Fitting a helical minibinder to a DUF306 domain

A surface of strands and loops sets a binder two chemical tasks: covering exposed nonpolar side chains, and accommodating the polar groups between them, which give up contact with water when buried. The site on this DUF306 domain-containing protein from Micrococcaceae poses both, mixing tryptophan, isoleucine, methionine and tyrosine with small polar side chains and accessible backbone.

Target sequence: MKRLAGLMAAGALALGLAACGSSSGPAEQAPASPDGTWGTEAEGQPWMNLGSDGKISGSDGCNNLIGQWTEKDGTVDFGAMGSTQMYCEGVDSWLGGAATATISGDKMTFSDAKGDQIGTLTRSK

Starting design, an 84-residue minibinder: MSEEELRFLMKGTVKYAAFGKEELKVAKKYLKRLEKAKSKEELLKVFEEAFLEFYEIAKRKGKADAIMKIMKEDLEFFKNVVNN

Predicted complex (target, then binder):
């Protein structure tokens, strides 16, 4: 008997990035601070909470994730994350491979250790 | 690894093992016990008991290999974390 893991592609194809031509807002913007919760804390969904204490907790949709984060020059570095090693059929568990991330507005874009982008999450808190 | 990180990982595995109605009752019991545990050693003991109970259910259903694959590796990992 298998867990249902057919929760969907988190197809967050938010195309709201085209407004570059008039970005002359005030110096104050929504904080690009990494701390907070990214993604939706729900079973089967990828999400990550970055604590102000430099720790992370989250899930790649299958395995819970733990670790630490630091930030330098606009790049978040996750170091080596810890996780359990379950296999969930039908779950794209890409978040567990994250090594770094960058933030633009309410989006965090994750890359693996090779520097290839592997996914995004939207700030929820 | 802190106690809270260990608890968080263990809860994930226990939730994942809840394949059916009987397993869900077991998971609910052990999730509560994991939440109340006050040391890494107590957490490990609770997880070991959870593994045994899930294993006995799975064995009756002819699915012991599935529980072994899911929980045995995690149990060994957690033992190493607690003992080292």
């Amino acid at each position: 008997m298998k867990r249902l893991a057919g929760l969907m592609a988190a197809g967050a194809l938010a195309l709201g990035l085209a407004a570059c031509g008039s970005s002359s807002g005030p110096a104050e913007q929504a904080p690009a601070s990494p701390d907070g919760t990214w993604g939706t804390e729900a079973e089967g969904q990828p999400w990550m909470n970055l604590g102000s204490d430099g720790k992370i907790s989250g899930s790649d949709g299958c395995n819970n994730l733990i670790g630490q984060w630091t930030e330098k020059d606009g790049t978040v570095d996750f170091g080596a994350m810890g996780s359990t090693q379950m296999y969930c059929e039908g779950v794209d568990s890409w978040l567990g491979g994250a090594a770094t991330a960058t933030i633009s507005g309410d989006k965090m874009t994750f890359s693996d250790a090779k520097g290839d982008q592997i996914g995004t999450l939207t700030r929820s808190k | 690894m802190s106690e809270e990180e260990l608890r968080f990982l263990m809860k994930g595995t226990v939730k994942y093992a809840a394949f059916g109605k009987e397993e869900l009752k077991v998971a609910k019991k052990y999730l509560k016990r994991l939440e109340k545990a006050k040391s890494k050693e107590e957490l490990l003991k609770v997880f070991e008991e959870a593994f045994l109970e899930f294993y006995e259910i799975a064995k009756r259903k002819g699915k012991a290999d599935a529980i072994m694959k899911i929980m045995k590796e995690d149990l060994e990992f957690f033992k190493n974390v607690v003992n080292n």

In the starting complex, the binder's M1, E5, F8 and L9 lie against the target's strands around I66. Farther along binder helix 1, T13 and Y16 meet the target loop running from T84 to C88, while D74 and F78 of binder helix 4 rest on target T84. All structures and binding outcomes here are computed by a model, and none is measured in the laboratory. Each variant is made from the running best, initially the starting design, and compared with it. Substitutions always refer to the binder.

1. L9I is predicted to weaken binding. In helix 1, L9 lies against target N64, I66 and S83, whereas the isoleucine variant cannot be placed reliably on the target. The two side chains are equal in size and similarly nonpolar, which suggests that shape matters: isoleucine branches nearer the backbone and may fit less well. The starting design remains the running best.

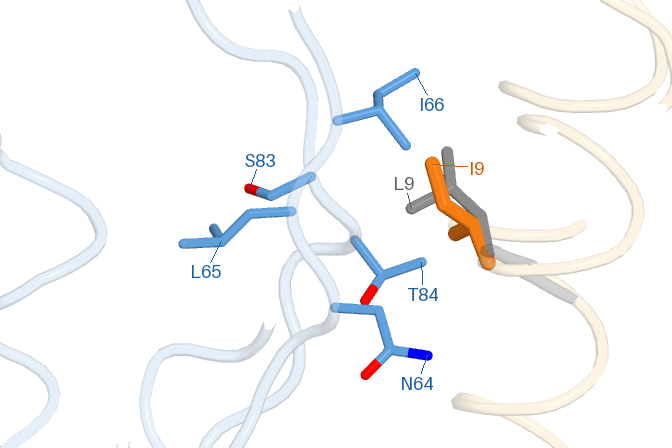
L9I laid onto the earlier design's pose near target N64, I66 and S83, with the old side chain gray, the new one orange and target residues blue. Here and below, any dashes link polar atoms that lie close in one sampled model; some don't hold up in repeat predictions, and the text doesn't count them.

2. A66R is expected to enhance affinity. Neither alanine nor arginine at this helix 4 position keeps a consistent contact with the target, so the contacts do not explain the gain. R66 is carried forward.

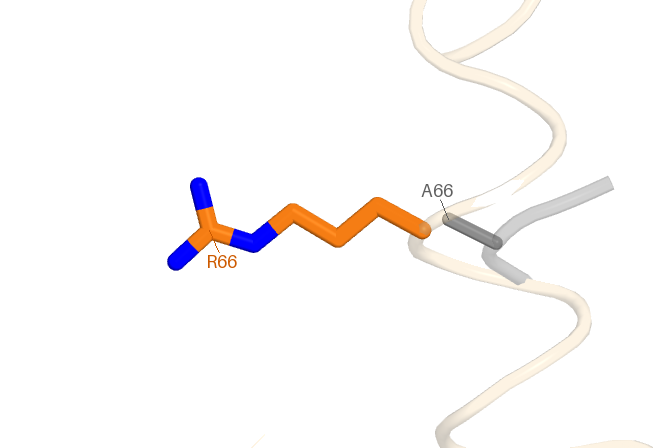
A66R, with no target residue close enough to be drawn.

3. With I70D, the design is far more likely to bind, by the model. In the running best, I70 of helix 4 touches target M86. Aspartate keeps that contact and adds a hydrogen bond to the backbone of target Y87, while binder R66 now settles against the same tyrosine. A carboxylate is a good partner for an exposed backbone NH, and engaging more of the loop probably accounts for the gain. D70 joins the running best.

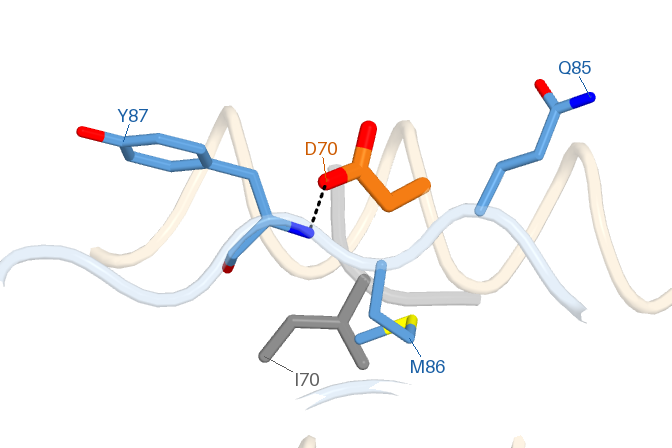
I70D beside target Q85, M86 and Y87.

4. L9H is expected to reduce affinity sharply. Leucine sits against target N64 and I66, but with histidine the model finds no dependable arrangement of the complex. A rigid, polar ring is presumably a poor replacement for an aliphatic group next to the target's isoleucine. L9 stays.

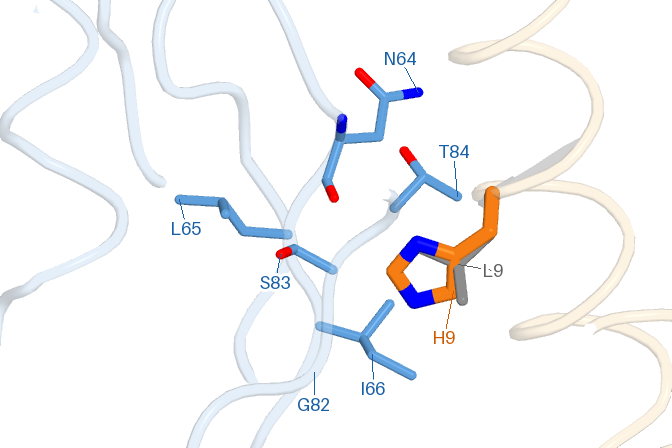
L9H laid onto the earlier design's pose, near target N64, I66, S83 and T84.

5. Y16A is predicted to strengthen binding. By this stage Y16 in helix 1 contacts only target C88. Alanine touches target M86 instead, and binder M71 also comes to rest on that methionine. Removing the bulky ring may let helices 1 and 4 close more snugly around it, so that a smaller side chain gives a better fit. A16 is kept.

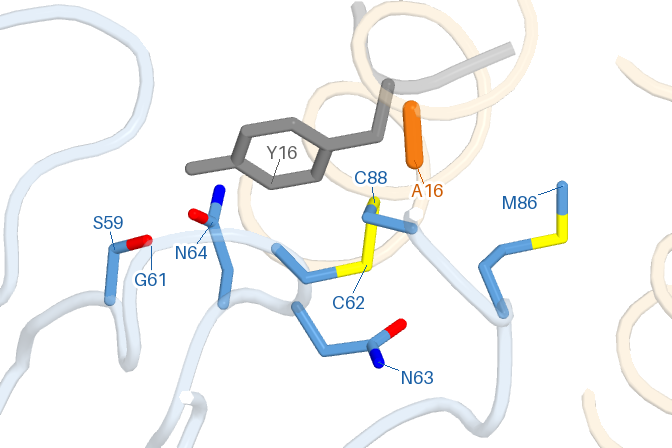
Y16A among target residues including C62, N64, M86 and C88.

6. Together, F8H, D74I and F78N make the design much less likely to bind, by the model. F8 spans target W47, S57, G58, N64 and I66, and its backbone hydrogen-bonds to N64. Binder D74 and F78 both touch target T84, and D74 also hydrogen-bonds to the backbone of target Q85. The variant has no reliable modelled placement. It makes two nonpolar contacts polar and removes a hydrogen-bond acceptor, so any of the three substitutions could be responsible. None is retained.

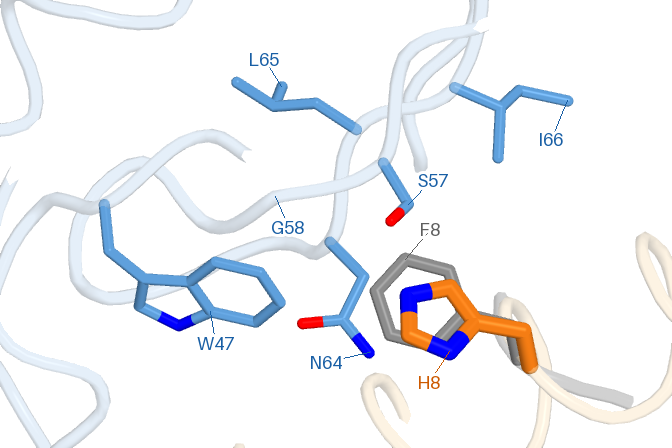
F8H laid onto the earlier design's pose, facing target W47, S57, G58, N64 and I66.

7. The combination of L9M, A16L and D74V is predicted to weaken binding greatly. Beforehand, L9 touches target N64, I66 and T84, A16 touches target M86, and D74 bonds to the backbone of target Q85. Afterward, the binder's position is uncertain. Valine cannot make the aspartate's hydrogen bond, leucine may crowd the loop, and methionine may fit the strands less well, but these effects cannot be separated. The running best is unchanged.

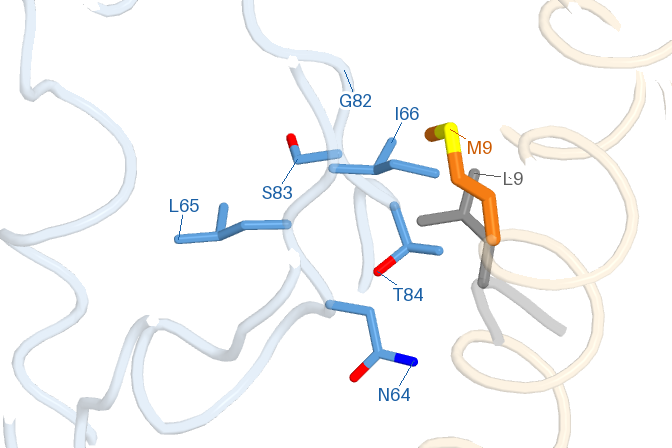
L9M near target N64, I66, S83 and T84.

8. F78D is expected to reduce affinity by a large margin. The phenylalanine in helix 4 lies on target T84, whereas aspartate makes no lasting contact with the target. The likely reason is that a broad ring can cover the threonine's methyl group, while a short, charged side chain lacks the reach and prefers water. F78 is retained.

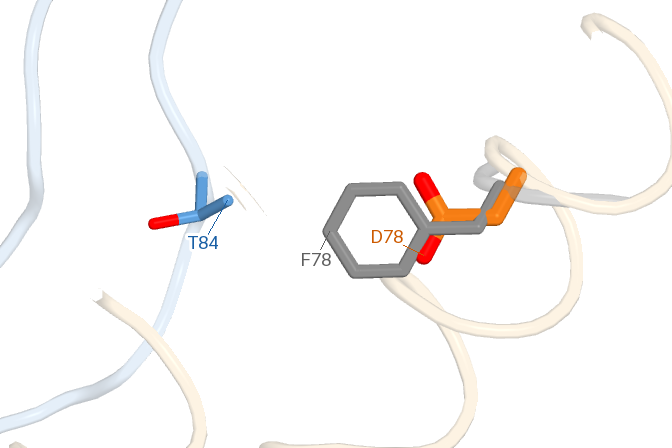
F78D beside target T84.

9. E41K leaves predicted affinity about the same. This helix 3 position has no persistent contact with the target as either glutamate or lysine, which is probably why even a reversal of charge is tolerated. The running best keeps E41.

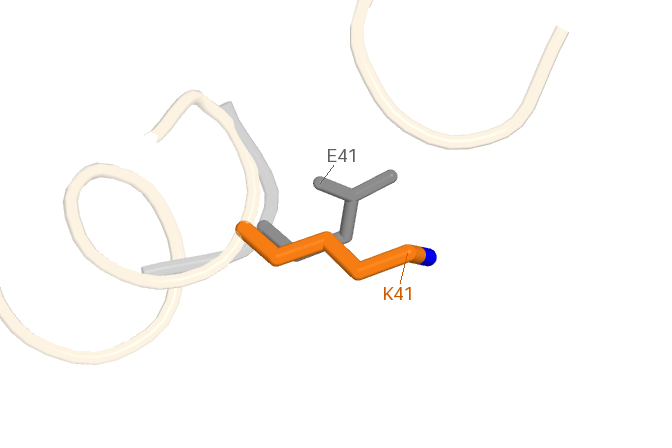
E41K, with no target residue near enough to appear.

10. With M1I, the design is about as likely to bind as before, by the model. Both residues touch target I66 from the binder's N-terminus. Either nonpolar side chain apparently serves here, perhaps because a chain end can adjust to a change of shape. M1 stays.

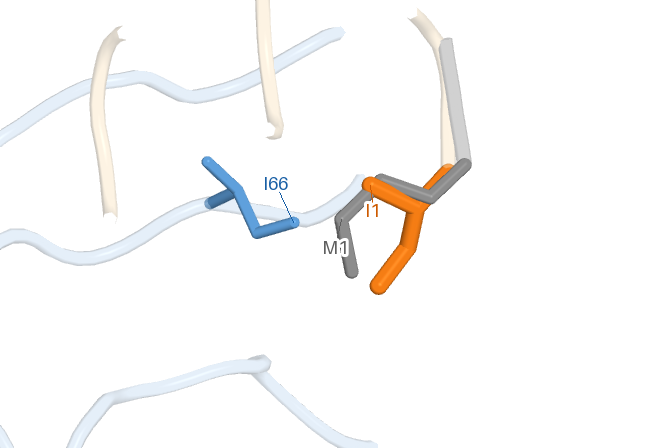
M1I next to target I66.

11. E5I is predicted to weaken binding. Glutamate and isoleucine both contact target I66 from helix 1, but in the variant binder M1 loses its own contact with that residue. Glutamate's methylene groups may already supply enough nonpolar surface, while branched isoleucine may disturb the start of the helix. A hydrophobic neighbor does not always call for a more hydrophobic side chain, and E5 is kept.

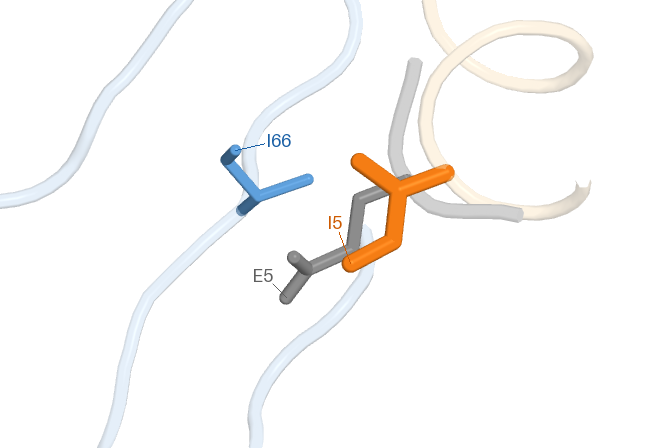
E5I next to target I66.

12. Made together, L24K, D70Y and E73K are expected to enhance affinity. Y70 gives up the aspartate's hydrogen bond to the backbone of target Y87, but lies against both M86 and Y87 of the target. K24 in helix 2 grazes target E43, and K73 in helix 4 brushes target Q85, where their predecessors made no regular contact. Broader packing on the loop is a plausible source of the gain, although no single substitution can be credited. All three enter the running best.

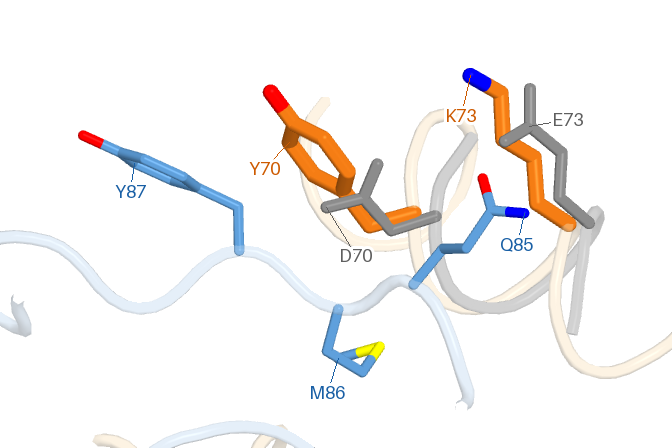
D70Y and E73K beside target Q85, M86 and Y87.

13. F8L makes the design far less likely to bind, by the model. Phenylalanine covers target W47, S57, G58, N64 and I66, while leucine yields no trustworthy arrangement of the complex. Since leucine is also nonpolar, hydrophobicity alone seems insufficient. A flat ring probably suits the space over the target's glycine and beside its tryptophan. F8 remains.

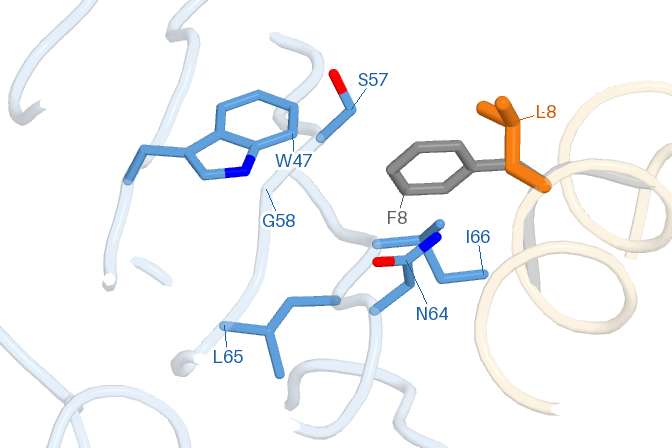
F8L laid onto the earlier design's pose, facing target W47, S57, G58, N64 and I66.

14. Y70V is expected to reduce affinity greatly. Valine still touches target M86 but no longer reaches target Y87. The loss spreads along helix 4, as binder M71 parts from target M86 and binder F78 from target T84. A short side chain branched at its beta carbon seems unable to keep this helix seated on the loop. Y70 is retained.

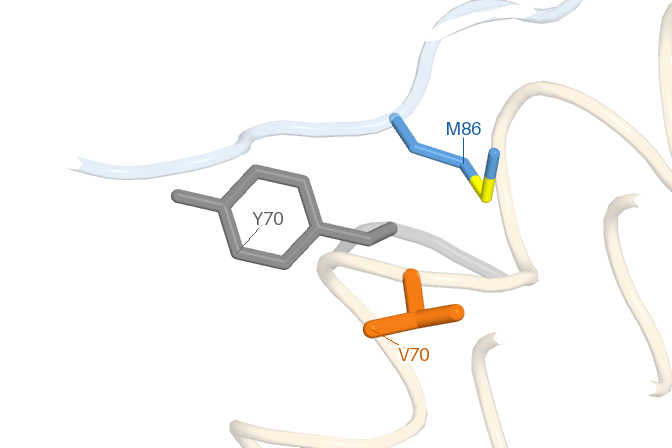
Y70V near target M86, with the old binder laid onto the new pose.

15. Y70F is predicted to leave binding essentially unchanged. Phenylalanine contacts target M86 and Y87 just as tyrosine does, suggesting that the ring does the work and the hydroxyl adds little. The running best keeps Y70.

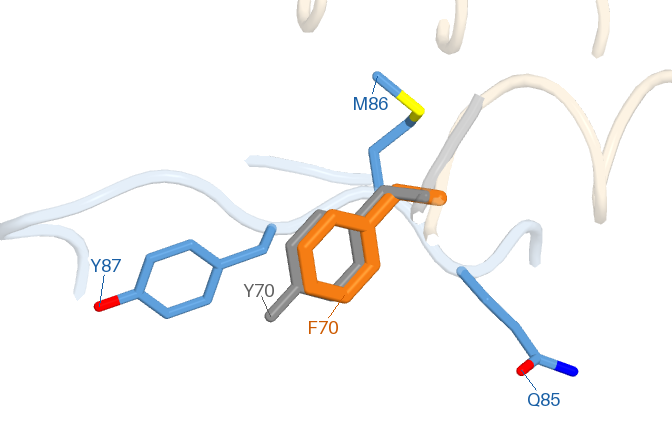
Y70F beside target Q85, M86 and Y87.

16. Y70L has little effect on expected affinity. Leucine also reaches both M86 and Y87 of the target, so aromaticity appears unnecessary at this position. Binder K24 gains a salt bridge with target E43, without any net predicted benefit. The substitution is not carried forward.

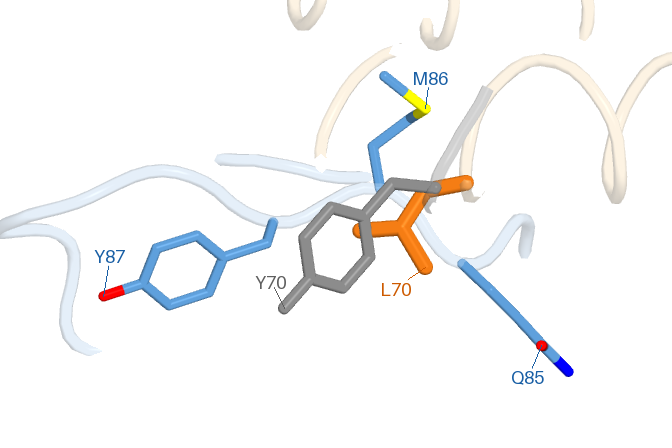
Y70L beside target Q85, M86 and Y87.

The best design overall is variant 12, which is predicted to bind far more strongly than the starting design. It differs from the start by Y16A, L24K, A66R, I70Y and E73K, and its interface is modelled with confidence.

Final sequence: MSEEELRFLMKGTVKAAAFGKEEKKVAKKYLKRLEKAKSKEELLKVFEEAFLEFYEIAKRKGKADRIMKYMKKDLEFFKNVVNN

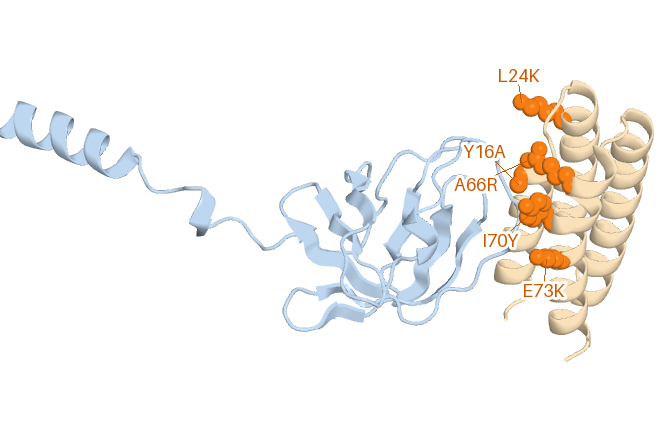
The whole final complex, with the target pale blue, the binder pale orange and the side chains that differ from the start as orange spheres.

The predictions favor a binder that holds two neighboring patches. On the target's strands, around W47, N64 and I66, they favor phenylalanine at binder position 8 and leucine at 9, where even the conservative F8L and L9I are expected to reduce affinity. At the edge of this patch, binder position 1 accepts methionine or isoleucine, and position 5 does better with glutamate than with isoleucine.

On the target's loop, the predictions favor surrounding M86 with binder T13, M71, a small residue at 16 and a side chain at 70 that also engages target Y87. Tyrosine, phenylalanine and leucine do so by packing, and aspartate by a hydrogen bond, whereas beta-branched isoleucine and valine touch only the methionine and are best avoided. Arginine is preferred to alanine at binder position 66, and in the final model it hydrogen-bonds to the backbone of target Y87. Over target T84, binder position 78 favors a nonpolar ring over a short, charged side chain. Binder D74 is worth keeping for its hydrogen bond to the backbone of target Q85, although it is never varied alone.